The target was CyaY from Babesia, a member of the frataxin family. The site addressed by this antibody Fv covered several strands, their connecting loops and part of a helix.

Target sequence: MLRLYRLFSGVANLHRFNEAALNQLQALHDTLETVDDISSISFDGTVLTAEIDPKQYIVLNKHEASQQIWYSSFNGVDYFDIEDGKWLSRRTGRHLDAVLKYDVQQATGKAVDFANAED

Starting Fv: VH: QVQLVQSGAEVKKPGASVKVSCKGSGYTFTDGFMHWVRQAPGQRLEWIGEINPEKGTARYNQKFKGRVTLTVDISASTAYMELSSLRSEDTAVYYCARPAEFATGLYIWGQGTLVTVSS VL: DVVMTQSPLSLPVTPGEPASISCRSSQSLMDDRGAYFVNWYLQKPGQSPQLLIYGASRRASGVPDRFSGSGSGTDFTLKISRVEAEDVGVYYCMQNLELPLTFGQGTKVEIK

Backbone model:
């Protein structure tokens, strides 16, 4: 009985994660596509990659095993968990949309609002 | 210009309490944990704890648990560290610090607050 | 707690020459994703600590490229390719893989 409850909870948590991460990455992709200075952007449902000038990459990876979005850019790495509708790094307390906004602004000079991506 | 500005030096007697403030400016205060670190004269840096400014939840170095309280006032963009039951070995410079937008290390530091505990 | 051990603790240098500082941790500082959680700080006399290196090898913004970090597992090194007079102070390694965050003893770098 307790094992069954844990199995159902685990499946529901994974489903919520996959849906939230897909929606988040899709929303970020759609917003990044409007930025003219991004030379290449791709999203395959799992990995979002943006190239801003040669050799400046931002990569967001939906990582199912850890139930995180893995973030890698020219500035470094961070890992984001979904908490109360927001993507938060439990190591640094940073929010995904703020980190992405900073990296895009550093590379393009443009401040891009990702607020519509948070839900 | 991201800045952390701390309250002024304090002189305390053993058994008293001290509350040090750290005001942040030039960034979204709730984006990134606030850390507290101290340095006794001639000694290494020592981590006290961290606080999630959005939720007000803190994690402490076990060495200080029971004597230290970390709080925030979001409307004032200010973090506080209160240390109680002061002893002479608590004489130190107390720093607040936070991660940068680009990195996970503690990049932004306050100027430090000297707390002197003497009878 | 993760223990961070620096060597040497005192490092007299001649300007223009290289310098190297070692830091050893009591456990691996690589997480299960392959990222390293080692940082280097310089504390100049009378100043707050200044982040030089994070993630074992990444230079913080504004840090000159004469500073470099390397290492893996439990052994990490900070190198200064050509020491300058403004590089004097105490250098600390720090780990932020696990709480509590822990610092090394410090290495005092000073001009001969």
């Amino acid at each position: 009985m307790l094992r069954l409850y844990r199995l159902f909870s685990g499946v529901a948590n994974l489903h919520r994660f996959n849906e939230a991460a897909l929606n988040q990455l899709q929303a970020l992709h759609d917003t990044l596509e409007t930025v003219d200075d991004i030379s290449s952007i791709s999203f395959d449902g799992t990995v979002l990659t943006a190239e801003i000038d040669p050799k400046q990459y931002i990569v967001l990876n939906k990582h199912e095993a850890s139930q995180q979005i893995w973030y890698s850019s020219f500035n470094g790495v961070d890992y984001f968990d979904i908490e109360d509708g927001k993507w938060l790094s439990r190591r640094t307390g940073r929010h995904l949309d703020a980190v992405l906004k900073y990296d895009v602004q550093q590379a393009t000079g443009k401040a891009v609002d990702f607020a519509n991506a948070e839900d | 210009q991201v800045q952390l500005v701390q309250s002024g030096a304090e002189v305390k007697k053993p058994g008293a309490s001290v509350k040090v403030s750290c005001k942040g400016s030039g960034y979204t205060f709730t984006d990134g944990f606030m850390h507290w670190v101290r340095q006794a004269p001639g000694q290494r840096l020592e981590w006290i704890g961290e606080i999630n400014p959005e939720k007000g939840t803190a994690r402490y170095n076990q060495k200080f648990k029971g004597r230290v309280t970390l709080t925030v006032d979001i409307s004032a963009s200010t973090a506080y560290m209160e240390l109680s039951s002061l002893r002479s070995e608590d004489t130190a410079v107390y720093y607040c610090a936070r991660p940068a937008e680009f990195a996970t290390g503690l990049y932004i530091w306050g100027q430090g607050t000297l707390v002197t505990v003497s009878s | 707690d993760v223990v961070m051990t620096q060597s040497p603790l005192s490092l007299p240098v001649t300007p223009g020459e290289p310098a190297s500082i070692s830091c050893r941790s009591s456990q691996s500082l690589m997480d299960d994703r392959g990222a390293y959680f080692v940082n280097w700080y310089l504390q100049k006399p009378g100043q707050s600590p200044q982040l030089l290196i994070y993630g074992a090898s990444r230079r913080a913004s504004g840090v000159p490229d004469r500073f470099s970090g390397s290492g893996s597992g439990t052994d990490f090194t900070l190198k200064i390719s050509r020491v300058e007079a403004e590089d004097v102070g105490v250098y600390y390694c720090m780990q932020n893989l696990e709480l509590p965050l822990t610092f090394g003893q410090g290495t005092k770098v000073e001009i001969k």

All structures here were predicted, and the effect of each replacement was inferred by computation, not measured. Residues are numbered sequentially along each chain, with the antibody's marked heavy or light.

The first variant was heavy F102Y, at a CDR-H3 phenylalanine resting against target Asn75 and Tyr102. Predicted binding was essentially unchanged, and the starting Fv remained the working design. Tyrosine touched the same two residues, so its hydroxyl apparently added little.

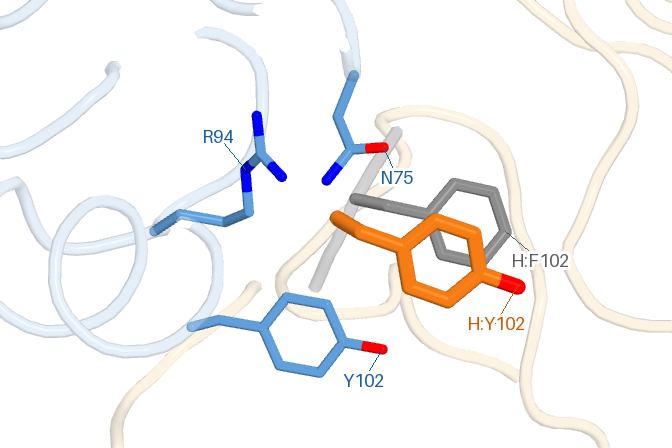
Heavy F102Y, with the old side chain gray, the new one orange, and target Asn75, Arg94 and Tyr102 blue. Dashes in these pictures mark polar contacts in a single prediction; a bond that most other predictions lack is treated as absent in the text.

Light N96D changed a CDR-L3 residue whose backbone hydrogen-bonded to target Arg91. It was predicted to boost binding and entered the working design. The backbone bond persisted, so the contacts did not explain the gain, although a negative charge near the arginine may have been favorable.

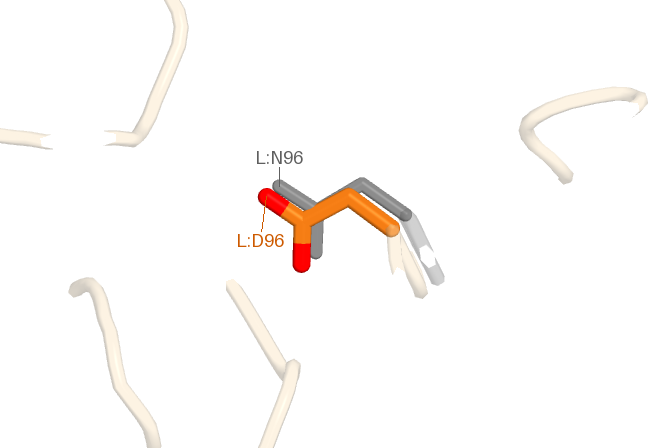
Light N96D, with no target residue close enough to be drawn.

Heavy G32D/E54M came with light R33S. Heavy Gly32 had shared a backbone hydrogen bond with target Gly93, and heavy Glu54 had a salt bridge to target Lys86 and a hydrogen bond to His95. Light Arg33 had bonded to target Gln68 and lain against Trp70 and Tyr79. The variant ranked far lower and could not be placed reliably on the target. Crowding at the glycine or the loss of either charged side chain could have been responsible.

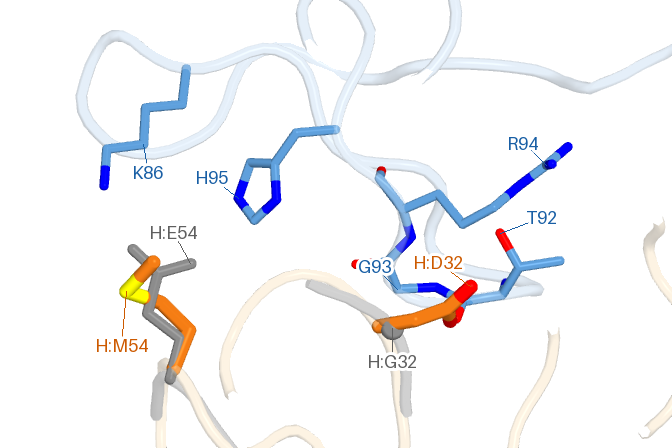
Heavy G32D/E54M laid onto the earlier design's pose, near target Lys86, Gly93 and His95.

Heavy D31Y/G32R/F33L rewrote a stretch of CDR-H1. Heavy Asp31 had hydrogen-bonded to target His95, and heavy Gly32 to target Gly93, while heavy Phe33 covered target Arg90 through Gly93 and paired with the backbone of Thr92. Predicted binding was sharply reduced. No dependable pose emerged, perhaps because the close fit between the two loops had been disturbed.

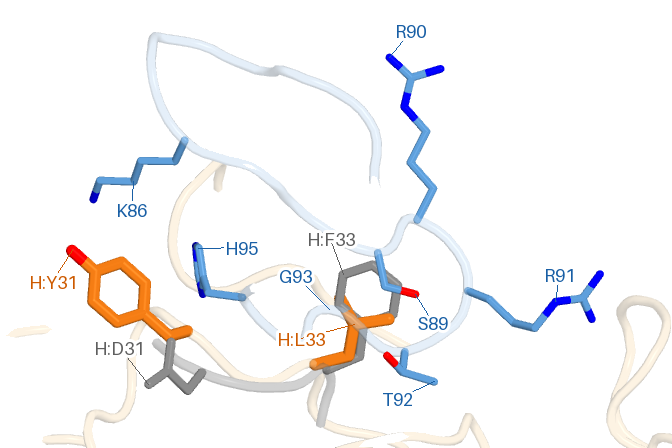
Heavy D31Y/F33L laid onto the earlier design's pose, beside target Arg90 through Gly93 and His95.

Light F37L replaced a CDR-L1 ring that leaned on target Arg91. The predicted effect was strongly negative. Leucine still touched the arginine, which suggested that the kind of contact mattered: a flat aromatic face can offer stacking and cation-pi attraction that a branched aliphatic group cannot.

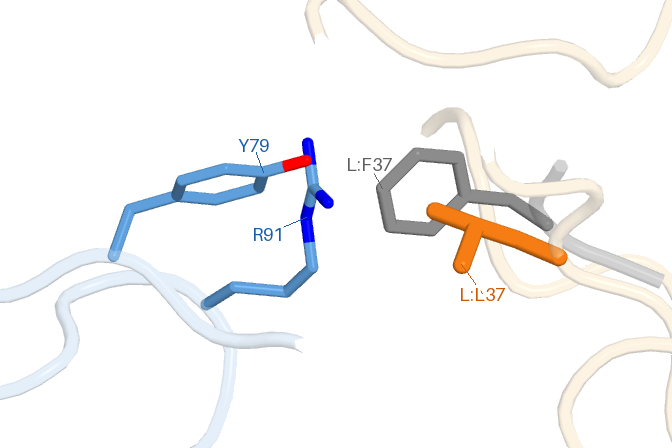
Light F37L with target Tyr79 and Arg91.

In heavy T30Q/D31H/N52Y, the old threonine had grazed target Gly93 and His95, the aspartate had bonded to His95, and the asparagine had just reached Leu88. This variant ranked far below the working design. Heavy Gln30 made no lasting contact, heavy His31 bonded to and pressed against target His95, and heavy Tyr52 met target Leu88 and Gly93 while also bonding to His95. These richer contacts left the drop unexplained.

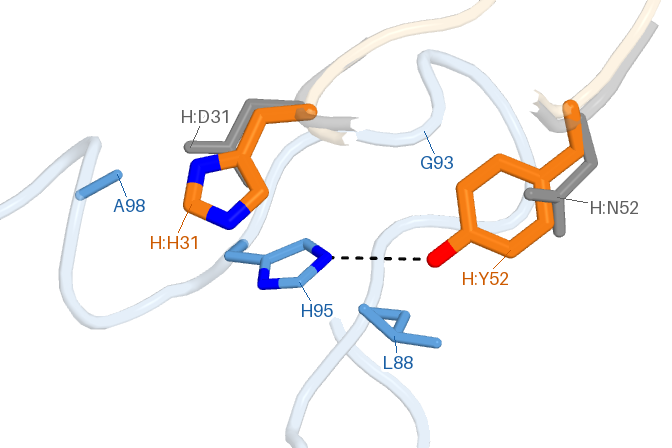
Heavy D31H/N52Y with target Leu88, Gly93, His95 and Ala98.

Light L97Y altered another CDR-L3 residue that held target Arg91 through its backbone. Predicted binding stayed about level, and the variant was set aside. The bond survived, as one might expect of a main-chain contact. Elsewhere, heavy Lys55 settled against target Glu83 and light Arg33 bonded to the backbone of target Tyr71, without evident benefit.

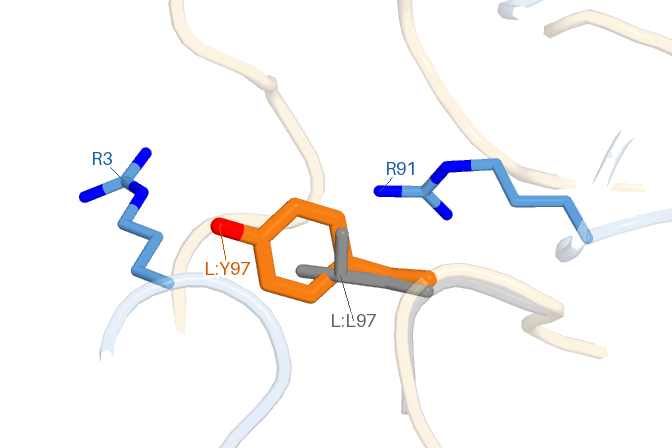
Light L97Y with target Arg3 and Arg91.

Heavy F102Y was then combined with light R33Y/R58K. In the working design, heavy Phe102 touched target Tyr102, and light Arg33 engaged target Gln68, Trp70 and Tyr79. Light Arg58 bonded to the backbone of target Phe74 and lay along Asn75 and Gly76. The combination was expected to hurt binding. Heavy Tyr102 touched target Asn75 and Tyr102, light Tyr33 kept the aromatic neighbors but lost the hydrogen bond, and light Lys58 only brushed target Phe74 and Gly76. Since heavy F102Y alone had been neutral, the light replacements were the likelier cause.

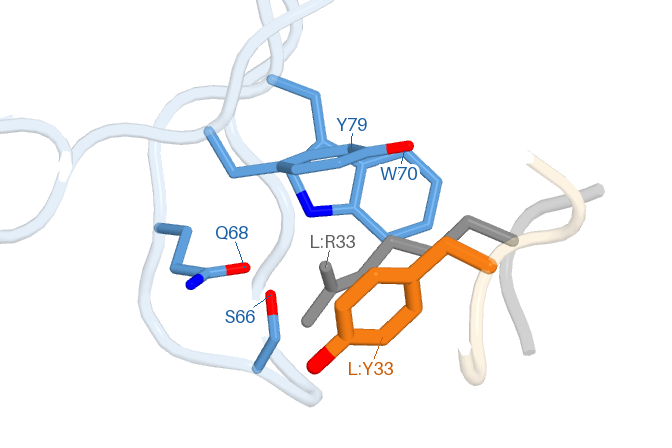
Light R33Y with target Gln68, Trp70 and Tyr79.

Heavy G105S added a small side chain at a CDR-H3 position with no consistent target contact. It ranked about the same and was not kept. Serine found no partner on the target either.

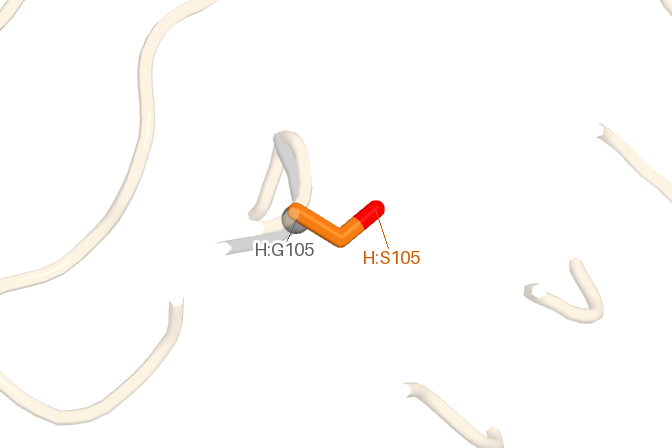
Heavy G105S, with no target residue near enough to show.

Heavy D31Y was next tried alone, replacing the aspartate bonded to target His95. The predicted effect was neutral, so aspartate stayed. Tyrosine lay against target His95 and Ala98, apparently trading a hydrogen bond for comparable packing. That pointed toward heavy G32R, F33L or both as the problem in the earlier CDR-H1 triple.

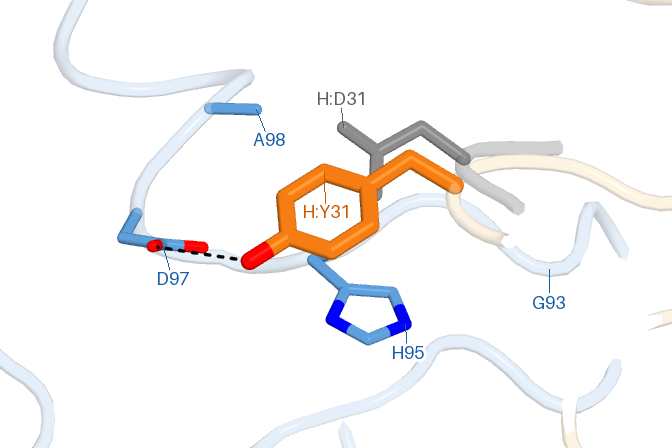
Heavy D31Y with target Gly93, His95, Asp97 and Ala98.

Heavy N52H/A103G was paired with light L97Y. Heavy Asn52 and Ala103 had made only glancing contact with target Leu88 and Arg94, respectively, and light Leu97 had its backbone bond to target Arg91. Predicted binding improved, and all three replacements joined the working design.

Heavy His52 nestled against target Leu88 and Gly93 and bonded to the latter's backbone. Heavy Gly103 skimmed target Asn75 and Thr92, and light Tyr97 kept the backbone bond. Heavy Asp31 gained a salt bridge to target Arg94, while heavy Phe33 and Arg59 let go of target Arg90. Histidine's compact, polar ring plausibly suited this spot, and glycine may have let CDR-H3 settle, but neither was tested alone.

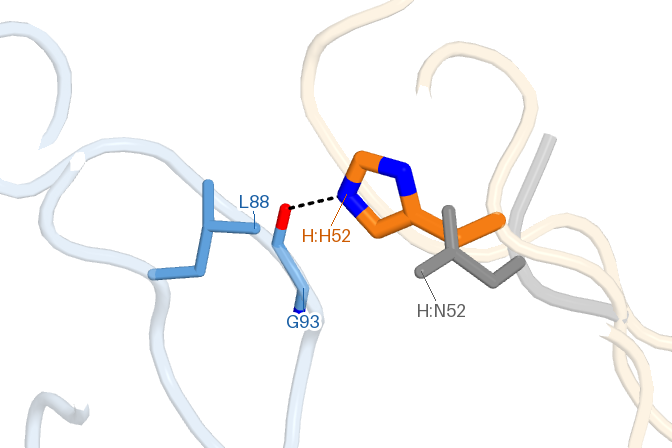
Heavy N52H with target Leu88 and Gly93.

Light M30P replaced a CDR-L1 methionine that had no stable contact with the target. Predicted binding hardly moved, and methionine was retained. Proline made no steady contact either, but light Asp32 took over from light Asp31 at target Tyr79, suggesting a roughly even rearrangement of the loop.

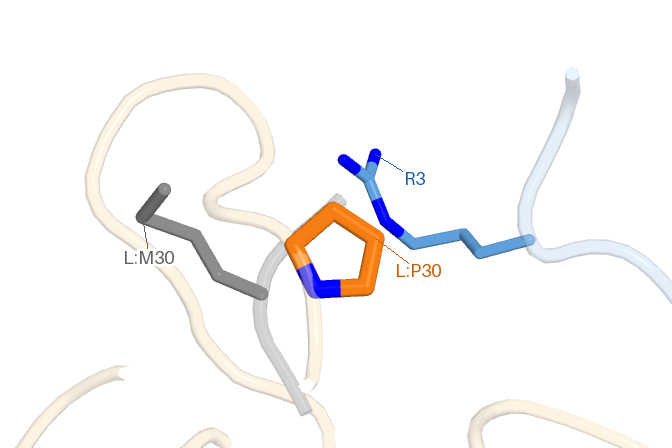
Light M30P with target Arg3.

Heavy E54S/A100S/T104L changed the glutamate that held target Lys86 and His95, an alanine grazing target Arg94, and a threonine seated on target Thr92. It was predicted to diminish binding greatly. Heavy Ser54 lost both partners, heavy Ser100 still grazed the arginine, and heavy Leu104 only skirted target Val77, Asp78 and Thr92. The missing salt bridge and looser CDR-H3 packing were both plausible causes.

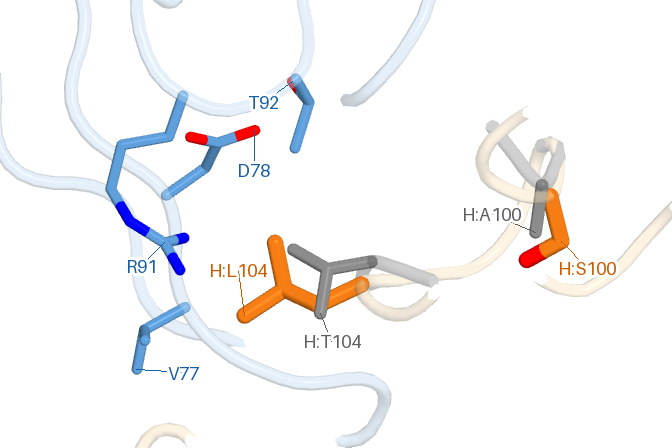
Heavy A100S/T104L with target Val77, Asp78, Arg91 and Thr92.

Heavy G103M put a long side chain where glycine had lightly touched target Asn75 and Thr92. The variant ranked much lower. The backbones of heavy Met103 and Ala100 gained bonds to target Arg94, but light Asp31 lost its packing against target Tyr79, and light Arg33 its bond to the backbone of target Asp78. The extra bulk may have shifted the Fv at the light chain's expense.

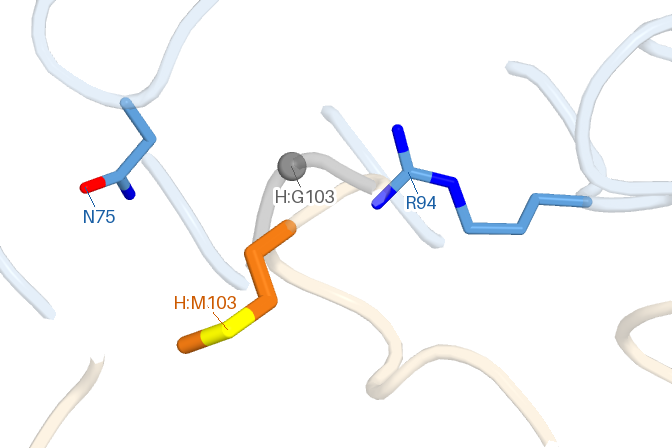
Heavy G103M with target Asn75 and Arg94.

Light L99P changed a CDR-L3 leucine lacking any regular target contact. Predicted binding was about the same, and leucine stayed. Proline likewise remained clear of the target, probably why it was tolerated.

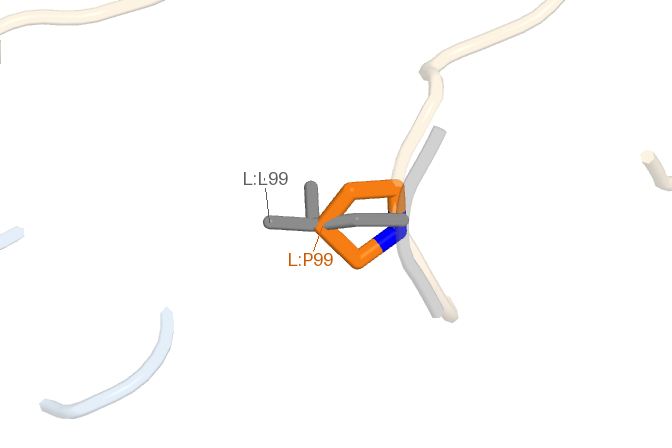
Light L99P, with no target residue within drawing range.

Heavy T30V/P99Q/G103R replaced a threonine at the edge of target His95, a proline resting on target Thr92, and the glycine near target Asn75 and Thr92. Predicted binding fell steeply, and no trustworthy pose was found. A bulky residue at heavy position 103 fitted the methionine result, though losing the proline could also have reshaped CDR-H3.

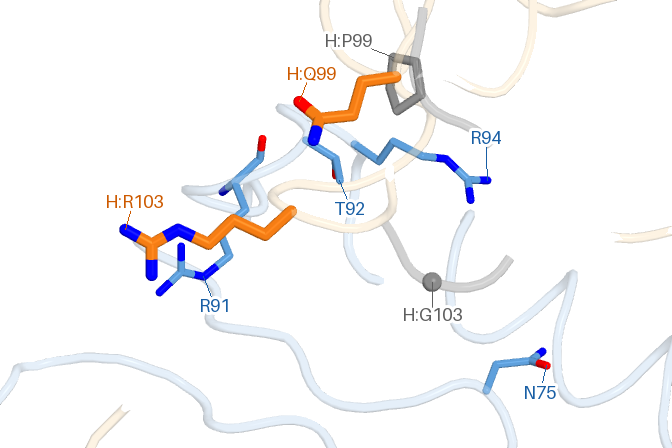
Heavy P99Q/G103R laid onto the earlier design's pose, with target Asn75, Arg91, Thr92 and Arg94.

Heavy A100S/T104L was also tried with light R58K. The alanine had brushed target Arg94, the threonine had sat on target Thr92, and the arginine had run along target Phe74 through Gly76. The set was expected to hurt binding badly. Heavy Ser100 kept its faint contact, while heavy Leu104 left target Thr92 and scarcely reached Val77. Light Lys58 held on to target Phe74 and Asn75 but not Gly76. Both variants containing heavy A100S/T104L had now ranked far lower, with the displaced leucine a reasonable but unisolated suspect.

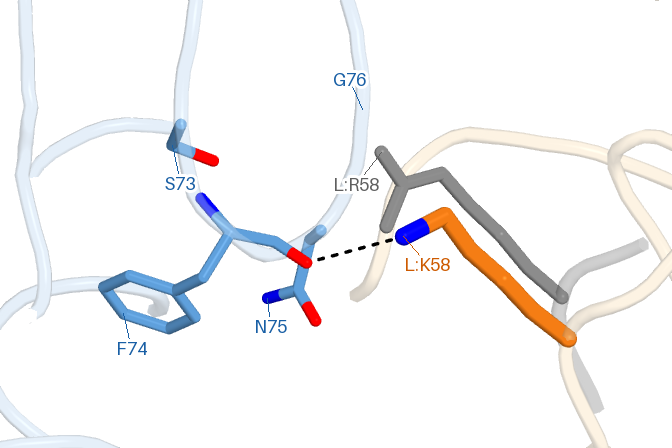
Light R58K with target Ser73, Phe74, Asn75 and Gly76.

The best design overall carried heavy N52H/A103G and light N96D/L97Y. It ranked far higher than the start, and its interface was predicted with confidence.

Final Fv: VH: QVQLVQSGAEVKKPGASVKVSCKGSGYTFTDGFMHWVRQAPGQRLEWIGEIHPEKGTARYNQKFKGRVTLTVDISASTAYMELSSLRSEDTAVYYCARPAEFGTGLYIWGQGTLVTVSS VL: DVVMTQSPLSLPVTPGEPASISCRSSQSLMDDRGAYFVNWYLQKPGQSPQLLIYGASRRASGVPDRFSGSGSGTDFTLKISRVEAEDVGVYYCMQDYELPLTFGQGTKVEIK

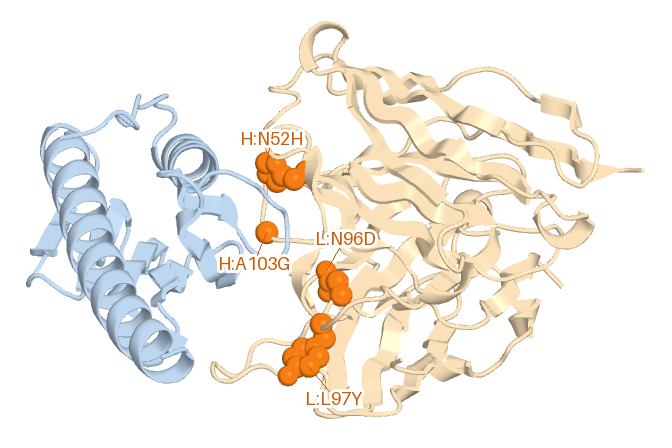
The final complex, with the target pale blue, the Fv pale orange, and side chains that differ from the start as orange spheres.

Taken together, the predictions favored a close fit around the target loop from Arg91 to His95. On the heavy chain, that meant Gly32 and Phe33 pairing with the target backbone, Pro99 and Thr104 against target Thr92, and a compact polar ring at position 52. Acidic heavy Asp31 and Glu54 faced target Arg94 and Lys86, though position 31 had earlier tolerated tyrosine. Most of these preferences rested on combined replacements.

On the light chain, the predictions favored an aromatic ring at position 37 and aspartate at 96 around target Arg91, each supported by a single replacement. Less directly, they favored arginines at 33 and 58, which combined packing with hydrogen bonds. The things to avoid were leucine at light 37, bulk at heavy 103, heavy A100S/T104L, and probably large side chains at heavy 32. Replacements at positions with no target contact brought no predicted gain.